Nanobody swaps against a Streptomyces acyl carrier protein

This site on a Streptomyces acyl carrier protein mixes small hydrophobic side chains with charged groups and exposed backbone, spread over helices and loops. A binder has to cover the greasy parts while replacing the hydrogen bonds that the polar parts would otherwise make with water. The structures and binding outcomes described here were all computed, and no affinity was measured.

Target sequence: MSQDTTVRAAGTGDDASSGAIVTDVMVTITGLPPEVCARPTAALANDLGVDSLQLLEIVETLQGRLGIVVADEVTARVRSVADLQDAVARLMAPAS

Starting nanobody: EVQLVESGGGLVQAGGSLRLSCVASGITIGDSPMAWYRQPPGNERDWVATIGRENTYYADSVKGRFTVSRDNAKNTLYLQMNSLEPEDTATYYCWDKDFRIWGQGTLVTVSS

This is the structural model for those sequences.
């Protein structure tokens, strides 16, 4: 199912909401503190101990909460918190 | 039995230093992400620092003053605390992500 590409005003609570949701999902699934889960440079596997099963759980939860579809090849390339944040931001953004 | 035991807490004057230890038994800590937290009197437990395989991460309030390290030969996580302030007064806990276990805590009191 394709995403609706409706353009929205940027820079409101909605931006904080999507980034906050990514952090909240990571905290819930990993048990790590929000300050680390929000840290862009944190390595998911090596520093946060997010294995492939936890990553899939994180991605599935984000898809349901945000109404997005994350392709398997995108998931396979995610290595850092920034990678995950960027992937979600691109999928939530209107077409470039 | 898997457990974490913190030690090294005590009373110290502002500006002083302490090193906390967290000795693990029943597990090997070398690969596990681990963290230090602290609970000030009457407050919620706050994150202090996290150590991963490659990098370490610090709360802004302690950055530059606290250093986390581990010694895998001794199965021990350390927290070196320098330039201590009264606001650092808390019970300090270590935590292991993989086993999701906490230590019992060690009290640090920083007097002015």
């Amino acid at each position: 199912m394709s995403q609706d590409t409706t353009v929205r005003a940027a820079g409101t609570g909605d931006d904080a909401s999507s980034g906050a949701i990514v952090t909240d999902v990571m905290v819930t699934i990993t048990g790590l503190p929000p300050e680390v889960c929000a840290r862009p440079t944190a390595a998911l596997a090596n520093d946060l101990g997010v294995d492939s099963l936890q990553l899939l759980e994180i991605v599935e939860t984000l898809q349901g909460r945000l109404g997005i579809v994350v392709a398997d090849e995108v998931t396979a390339r995610v290595r850092s918190v920034a990678d995950l944040q960027d992937a979600v931001a691109r999928l939530m953004a209107p077409a470039s | 039995e898997v457990q974490l035991v913190e030690s090294g807490g005590g009373l110290v004057q502002a500006g002083g230093s302490l090193r906390l230890s967290c000795v693990a038994s029943g597990i090997t800590i070398g690969d596990s992400p681990m963290a230090w937290y602290r609970q000030p009197p009457g407050n919620e437990r706050d994150w202090v620092a996290t150590i991963g395989r490659e990098n370490t991460y610090y709360a802004d309030s302690v950055k530059g003053r606290f250093t986390v390290s581990r010694d895998n030969a001794k199965n021990t996580l350390y927290l070196q605390m320098n330039s201590l302030e009264p606001e650092d007064t808390a019970t300090y806990y270590c935590w292991d992500k993989d086993f999701r276990i906490w230590g019992q805590g060690t009290l640090v009191t920083v007097s002015s």

Residues are numbered sequentially along each chain, not by an antibody scheme. Each mutant was made from, and compared with, the best design so far, called the reference.

The first mutant combined P33E in CDR1 with T50Q in CDR2 and was expected to be a weaker binder. The binder's Pro33 had rested against target Asp47, Leu48 and Gly49, while its Thr50 only grazed target Pro33 and Val36. The mutant could not be placed reliably. A glutamate beside the target's aspartate may have been repelled, although the two swaps were not separated.

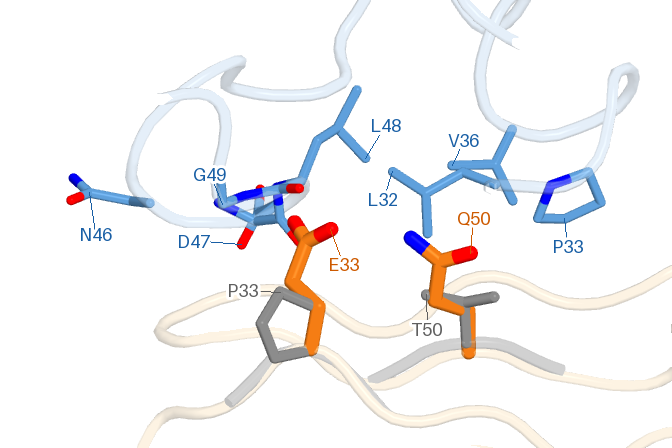
P33E and T50Q overlaid on the reference pose near target Pro33, Val36, Asp47 and Leu48, with old side chains gray, new ones orange and target residues blue. Only one of the repeated predictions is pictured each time, with dashes for its possible hydrogen bonds; the discussion ignores those that don't recur across predictions.

With Y57R in CDR2, the modelled interaction got weaker. The binder's Tyr57 had lain against target Ala42 and Asp47 and hydrogen bonded to the latter. Arginine could in principle pair with that aspartate, but no dependable pose emerged, suggesting that the flat ring mattered more than a complementary charge.

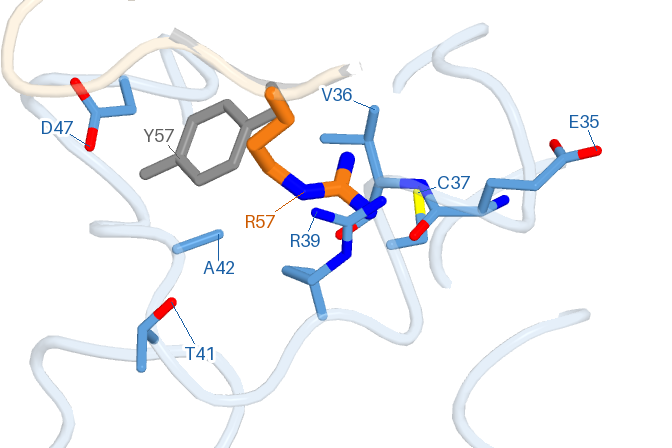
Y57R overlaid on the reference pose near target Val36, Arg39, Ala42 and Asp47.

G52H and N55R, both in CDR2, together gave a weaker predicted binder. The binder's Gly52 had just brushed target Asn46 and Asp47, and its Asn55 had hydrogen bonded to Asp47 through both backbone and side chain. The mutant's position was uncertain, perhaps because larger residues crowded this close approach.

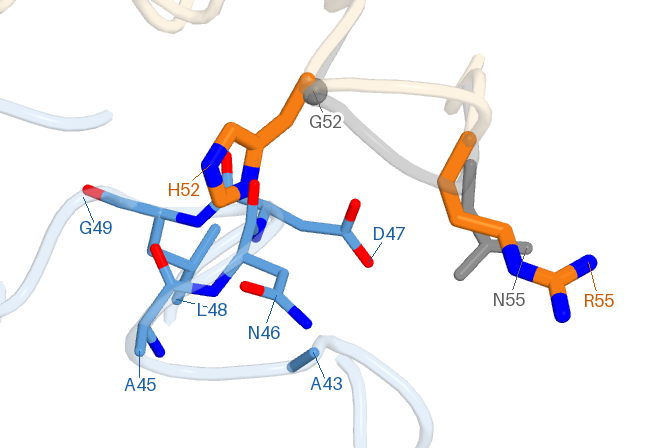
G52H and N55R overlaid on the reference pose beside target Asn46, Asp47 and Leu48.

P33L alone weakened the modelled interaction. The proline's fit against target Asp47, Leu48 and Gly49 gave way to an unresolved binding mode. Leucine is also hydrophobic, so its greater reach, or the loss of proline's backbone restraint, was a likelier cause than polarity.

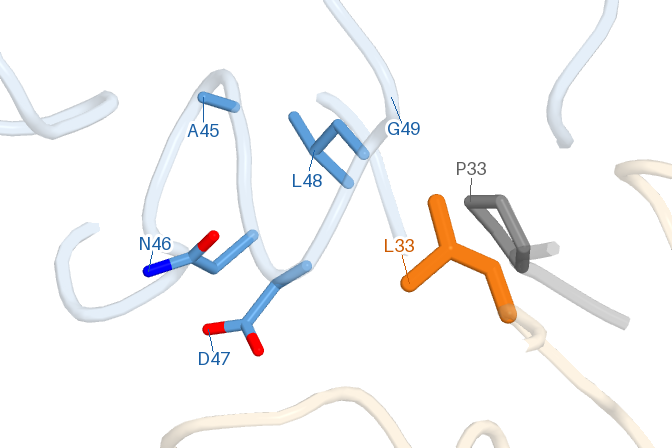
P33L beside target Asp47, Leu48 and Gly49.

The Y57D mutant was expected to bind more weakly. It gave up the ring that had covered target Ala42 and Asp47, and no reliable complex was found. A carboxylate next to Asp47 would plausibly add repulsion to the lost packing.

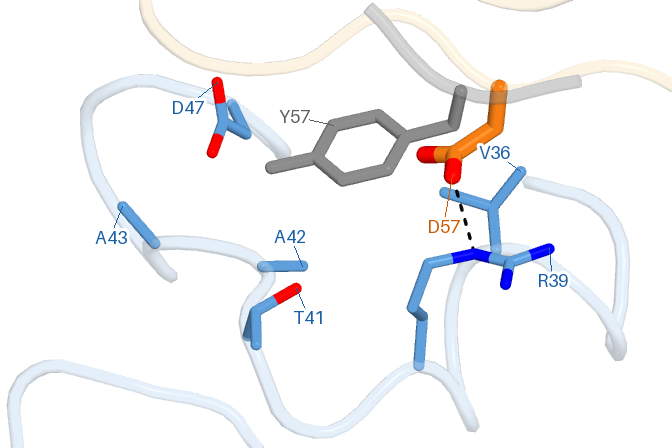
Y57D near target Arg39, Ala42 and Asp47.

Pairing P33V with G52S made the modelled interaction weaker. Both binder positions had faced the target stretch from Asn46 to Gly49, and the mutant found no settled placement. Even serine may have been too large for the glycine's space, but the pair did not isolate it.

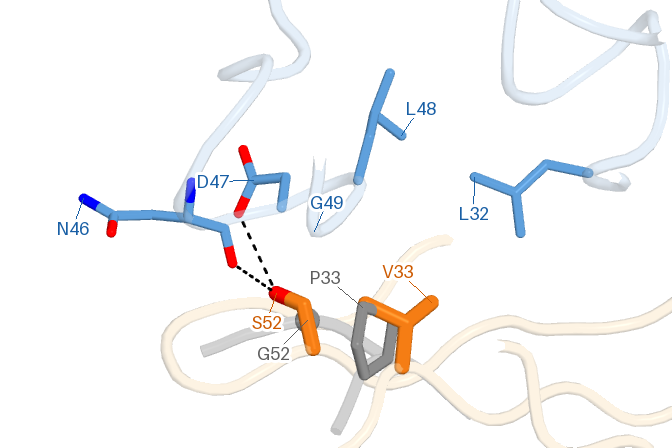
P33V and G52S near target Leu32, Asn46, Asp47 and Leu48.

P33V with Y57F was expected to be a much stronger binder, and it became the reference. The binder's Val33 met target Leu32 and Leu48, where proline had met Asp47 through Gly49. Its Phe57 lacked the tyrosine's hydrogen bond to target Asp47, but stayed against that residue and Ala42 and also reached Val36 and Arg39. Broader nonpolar packing probably outweighed that loss, along with the loss of contacts from binder Tyr37 to target Pro33 and binder Lys97 to target Gln54. Neither swap could be credited alone.

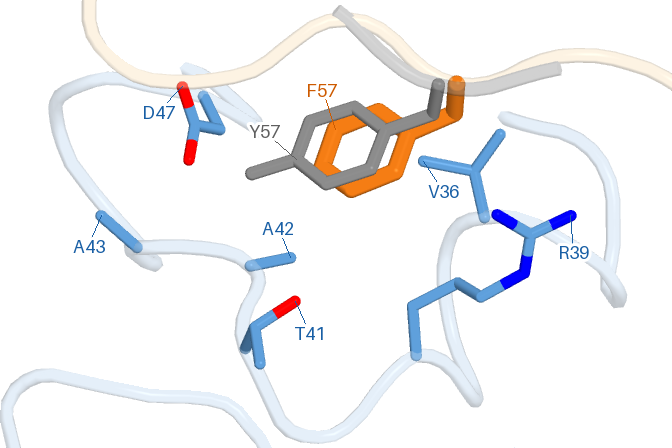
Y57F among target Val36, Arg39, Ala42 and Asp47.

E54N and Y58Q in CDR2, with W95T in CDR3, made the modelled interaction much weaker. Unlike the glutamate, the binder's Asn54 no longer engaged target Asn46, keeping only a backbone hydrogen bond to Asp47. Gln58 merely grazed target Arg39, to which Tyr58 had made a backbone hydrogen bond, and Thr95 lost the tryptophan's contact with target Leu32. Binder Phe99 moved onto target Gly31 and Leu32, but binder Lys97 and Arg100 lost some of their hold. Relieving the like-charge approach of binder Glu54 to target Asp47 apparently did not offset these losses.

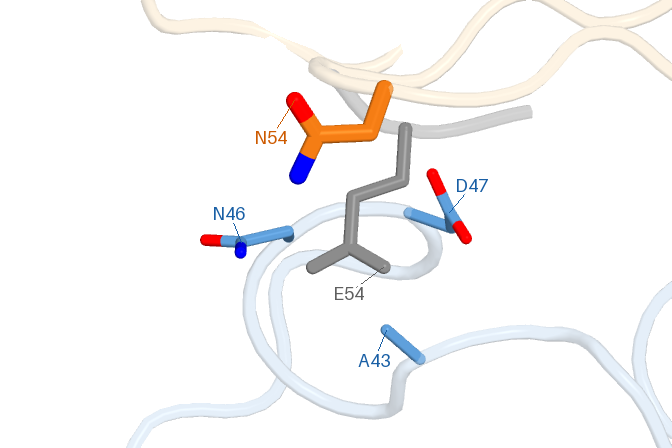
E54N beside target Ala43, Asn46 and Asp47.

A mutant carrying V33N, E54H and F57V was predicted to bind much more weakly, and its pose was unreliable. It put a polar amide where valine had met target Leu32 and Leu48, replaced the glutamate bonded to target Asn46, and removed the ring spanning target Val36 and Ala42. Any of these could have contributed.

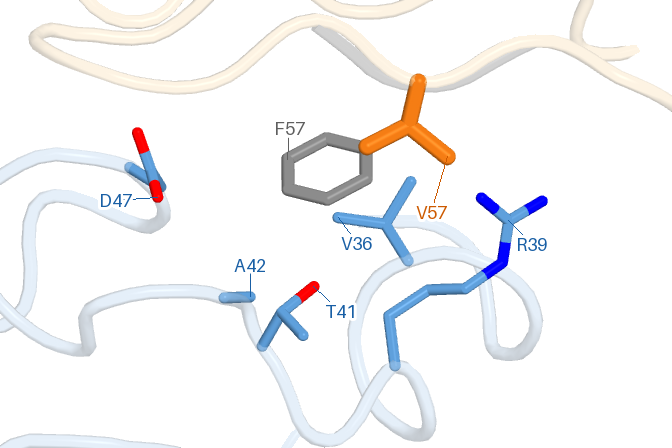
F57V overlaid on the reference pose near target Val36, Arg39, Ala42 and Asp47.

Under R53S and F57D in CDR2, the modelled interaction fell off sharply. The binder's Arg53 had packed with target Asn46 and hydrogen bonded to it and to Asp47. No clear placement survived. Serine lacks arginine's reach, and aspartate again put an acid in place of the ring near target Asp47.

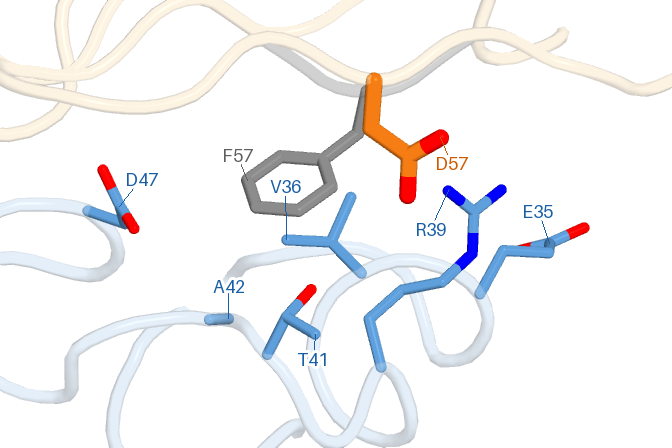
F57D overlaid on the reference pose near target Val36, Arg39, Ala42 and Asp47.

G52H by itself gave a far weaker predicted binder, with no trustworthy pose. The glycine's light contact with target Asn46 and Asp47 had evidently understated its importance. It probably left the room, or allowed the backbone shape, that CDR2 needed to reach those residues.

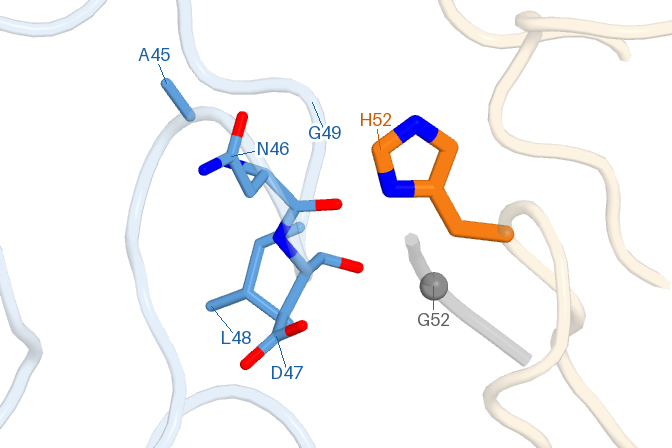
G52H facing target Asn46, Asp47 and Leu48.

G52N plus R53P weakened the modelled interaction greatly and left the binding mode undefined. Besides filling the glycine's space, this mutant introduced a proline, which has no backbone NH. That could have disturbed the main-chain hydrogen bonding between binder Arg53 and target Asn46 and Asp47.

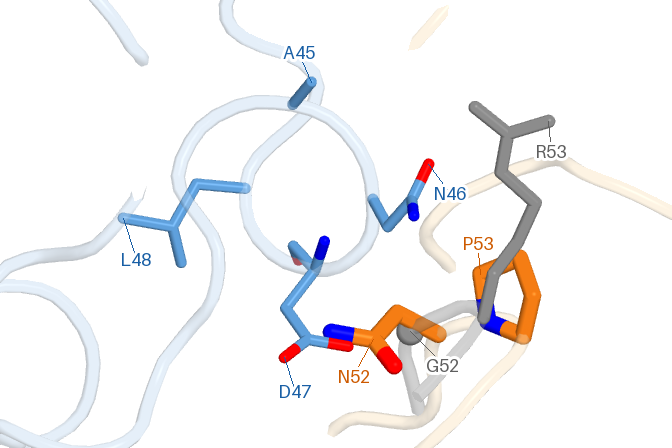
G52N and R53P overlaid on the reference pose beside target Asn46 and Asp47.

The combination of G52L, R53D and F57I was expected to be a much weaker binder. It could not be positioned with confidence. It added bulk by target Asn46, brought an acid near target Asp47 and exchanged the flat ring over target Val36 and Ala42 for a branched chain, so no single cause stood out.

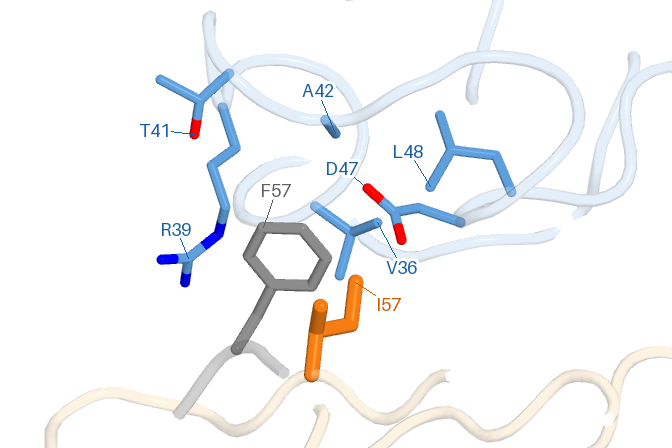
F57I near target Val36, Arg39, Ala42 and Asp47.

With E54N in CDR2 and W95I and R100K in CDR3, the modelled interaction got much weaker. In the reference, binder Glu54 had bonded to target Asn46, Trp95 had covered target Leu32, and Arg100 had bonded to the backbone of target Ile29 and Thr30. The mutant had no dependable pose. Lysine keeps the charge but lacks arginine's broad array of hydrogen-bond donors, one possible contributor.

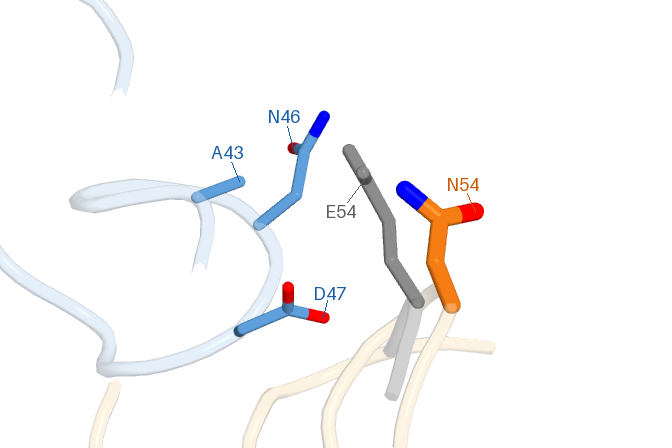
E54N near target Ala43, Asn46 and Asp47.

R53K and F57S together produced a far weaker predicted binder, whose placement was unclear. Lysine preserved the charge beside target Asn46, but serine could hardly have covered target Val36, Arg39 and Ala42 as the ring had. The lysine's own effect remained unknown.

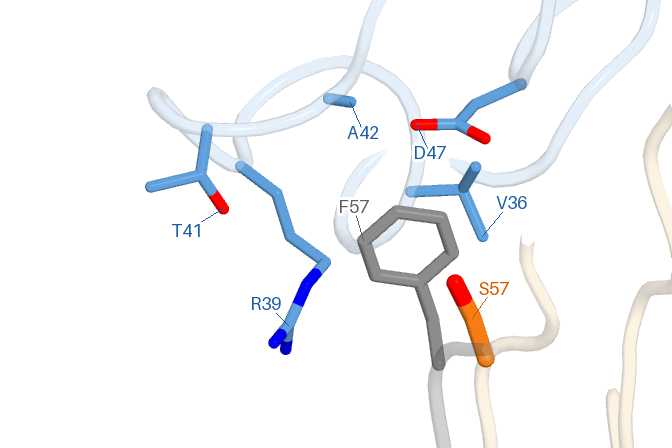
F57S near target Val36, Arg39, Ala42 and Asp47.

G30K in CDR1, G52N in CDR2 and D98R in CDR3 were expected to weaken binding greatly. No reliable complex formed in the model. The binder's Gly30 and Asp98 had made no lasting target contact, so the loss of its Gly52 beside target Asn46 and Asp47 was the likeliest cause.

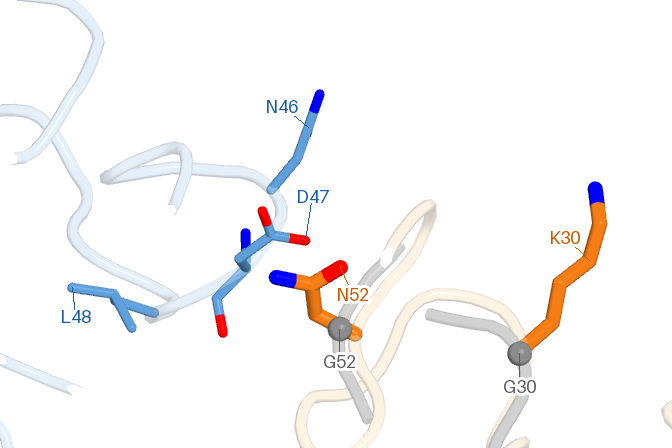
G52N and G30K overlaid on the reference pose near target Asn46, Asp47 and Leu48.

I29V in the binder's CDR1 made the modelled interaction stronger, and this mutant became the reference. Neither isoleucine nor valine held a steady contact with the target, so the contacts did not explain the gain. An indirect effect on loop shape was possible.

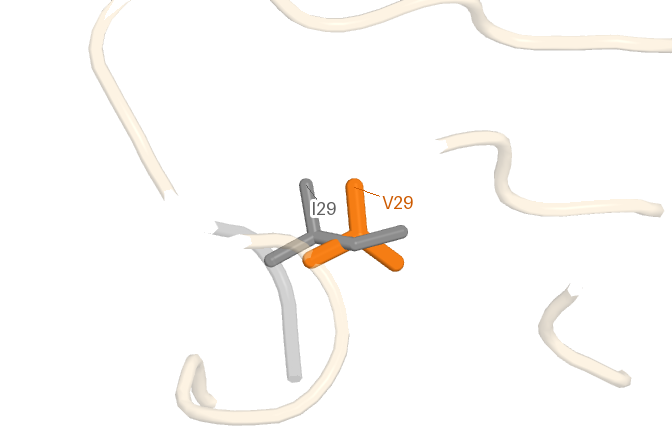
I29V, with no target residue close enough to be drawn.

The mutant with T56R and F57Y in CDR2 was expected to be a much weaker binder. Binder position 56 stayed clear of the target with either residue. Tyr57 hydrogen bonded to target Asp47 and the Thr41 backbone, but left Val36 and Arg39, while binder Arg53 and Glu54 lost some contacts with target Asn46 and Asp47. The hydroxyl may have drawn the ring off its nonpolar seat, though the arginine could also have contributed.

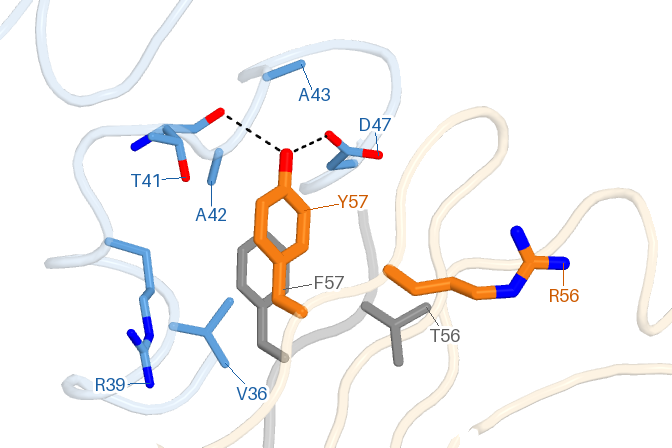
F57Y and T56R near target Val36, Arg39, Thr41, Ala42 and Asp47.

With N55S in CDR2 and D98R and F99L in CDR3, the modelled interaction got stronger, and all three swaps were kept. The binder's Ser55 retained the asparagine's hydrogen bonds to target Asp47, but lost its packing there and its bond to the target's Thr41 backbone. Binder Tyr58 lost its bond to target Arg39, and binder Lys63 no longer sat near that like charge. Binder positions 98 and 99 had no steady target contact before or after. Reduced repulsion, or a more positive binder facing an acidic target, may have helped, but the contacts gave no clear explanation.

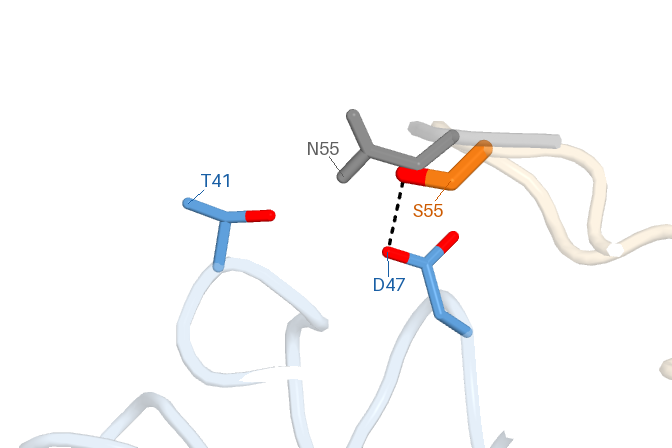
N55S beside target Thr41 and Asp47.

That mutant was the best design overall, carrying I29V, P33V, N55S, Y57F, D98R and F99L. It had a confidently modelled interface and was expected to be a much stronger binder than the starting nanobody.

Final sequence: EVQLVESGGGLVQAGGSLRLSCVASGITVGDSVMAWYRQPPGNERDWVATIGRESTFYADSVKGRFTVSRDNAKNTLYLQMNSLEPEDTATYYCWDKRLRIWGQGTLVTVSS

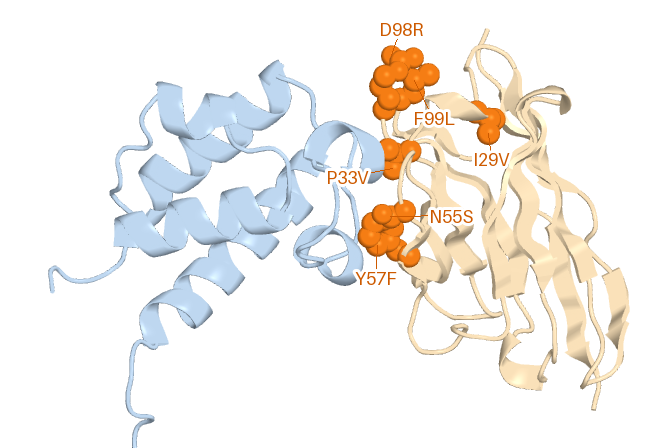
The final complex, with the target pale blue, the binder pale orange and side chains that differ from the start as orange spheres.

Overall, the predictions favored a CDR2 lying close against target Asn46 and Asp47, with glycine at binder position 52 and hydrogen bonds from Arg53, Glu54 and a small polar residue at 55. They favored nonpolar cover on either side: phenylalanine at binder position 57 over target Val36, Arg39 and Ala42, and a compact valine at 33 against target Leu48. In the best design, framework Trp47 covered target Pro33, Glu35 and Val36, and binder Trp95 covered target Leu32. The long basic side chains of binder Lys97 and Arg100 bonded to the target backbone at Gly49, Ile29 and Thr30, with the lysine also reaching target Gln54. The clearest things to avoid were added bulk at binder position 52, leucine at 33, and a charged residue at 57, where every mutant lacking an aromatic ring was predicted to bind more weakly.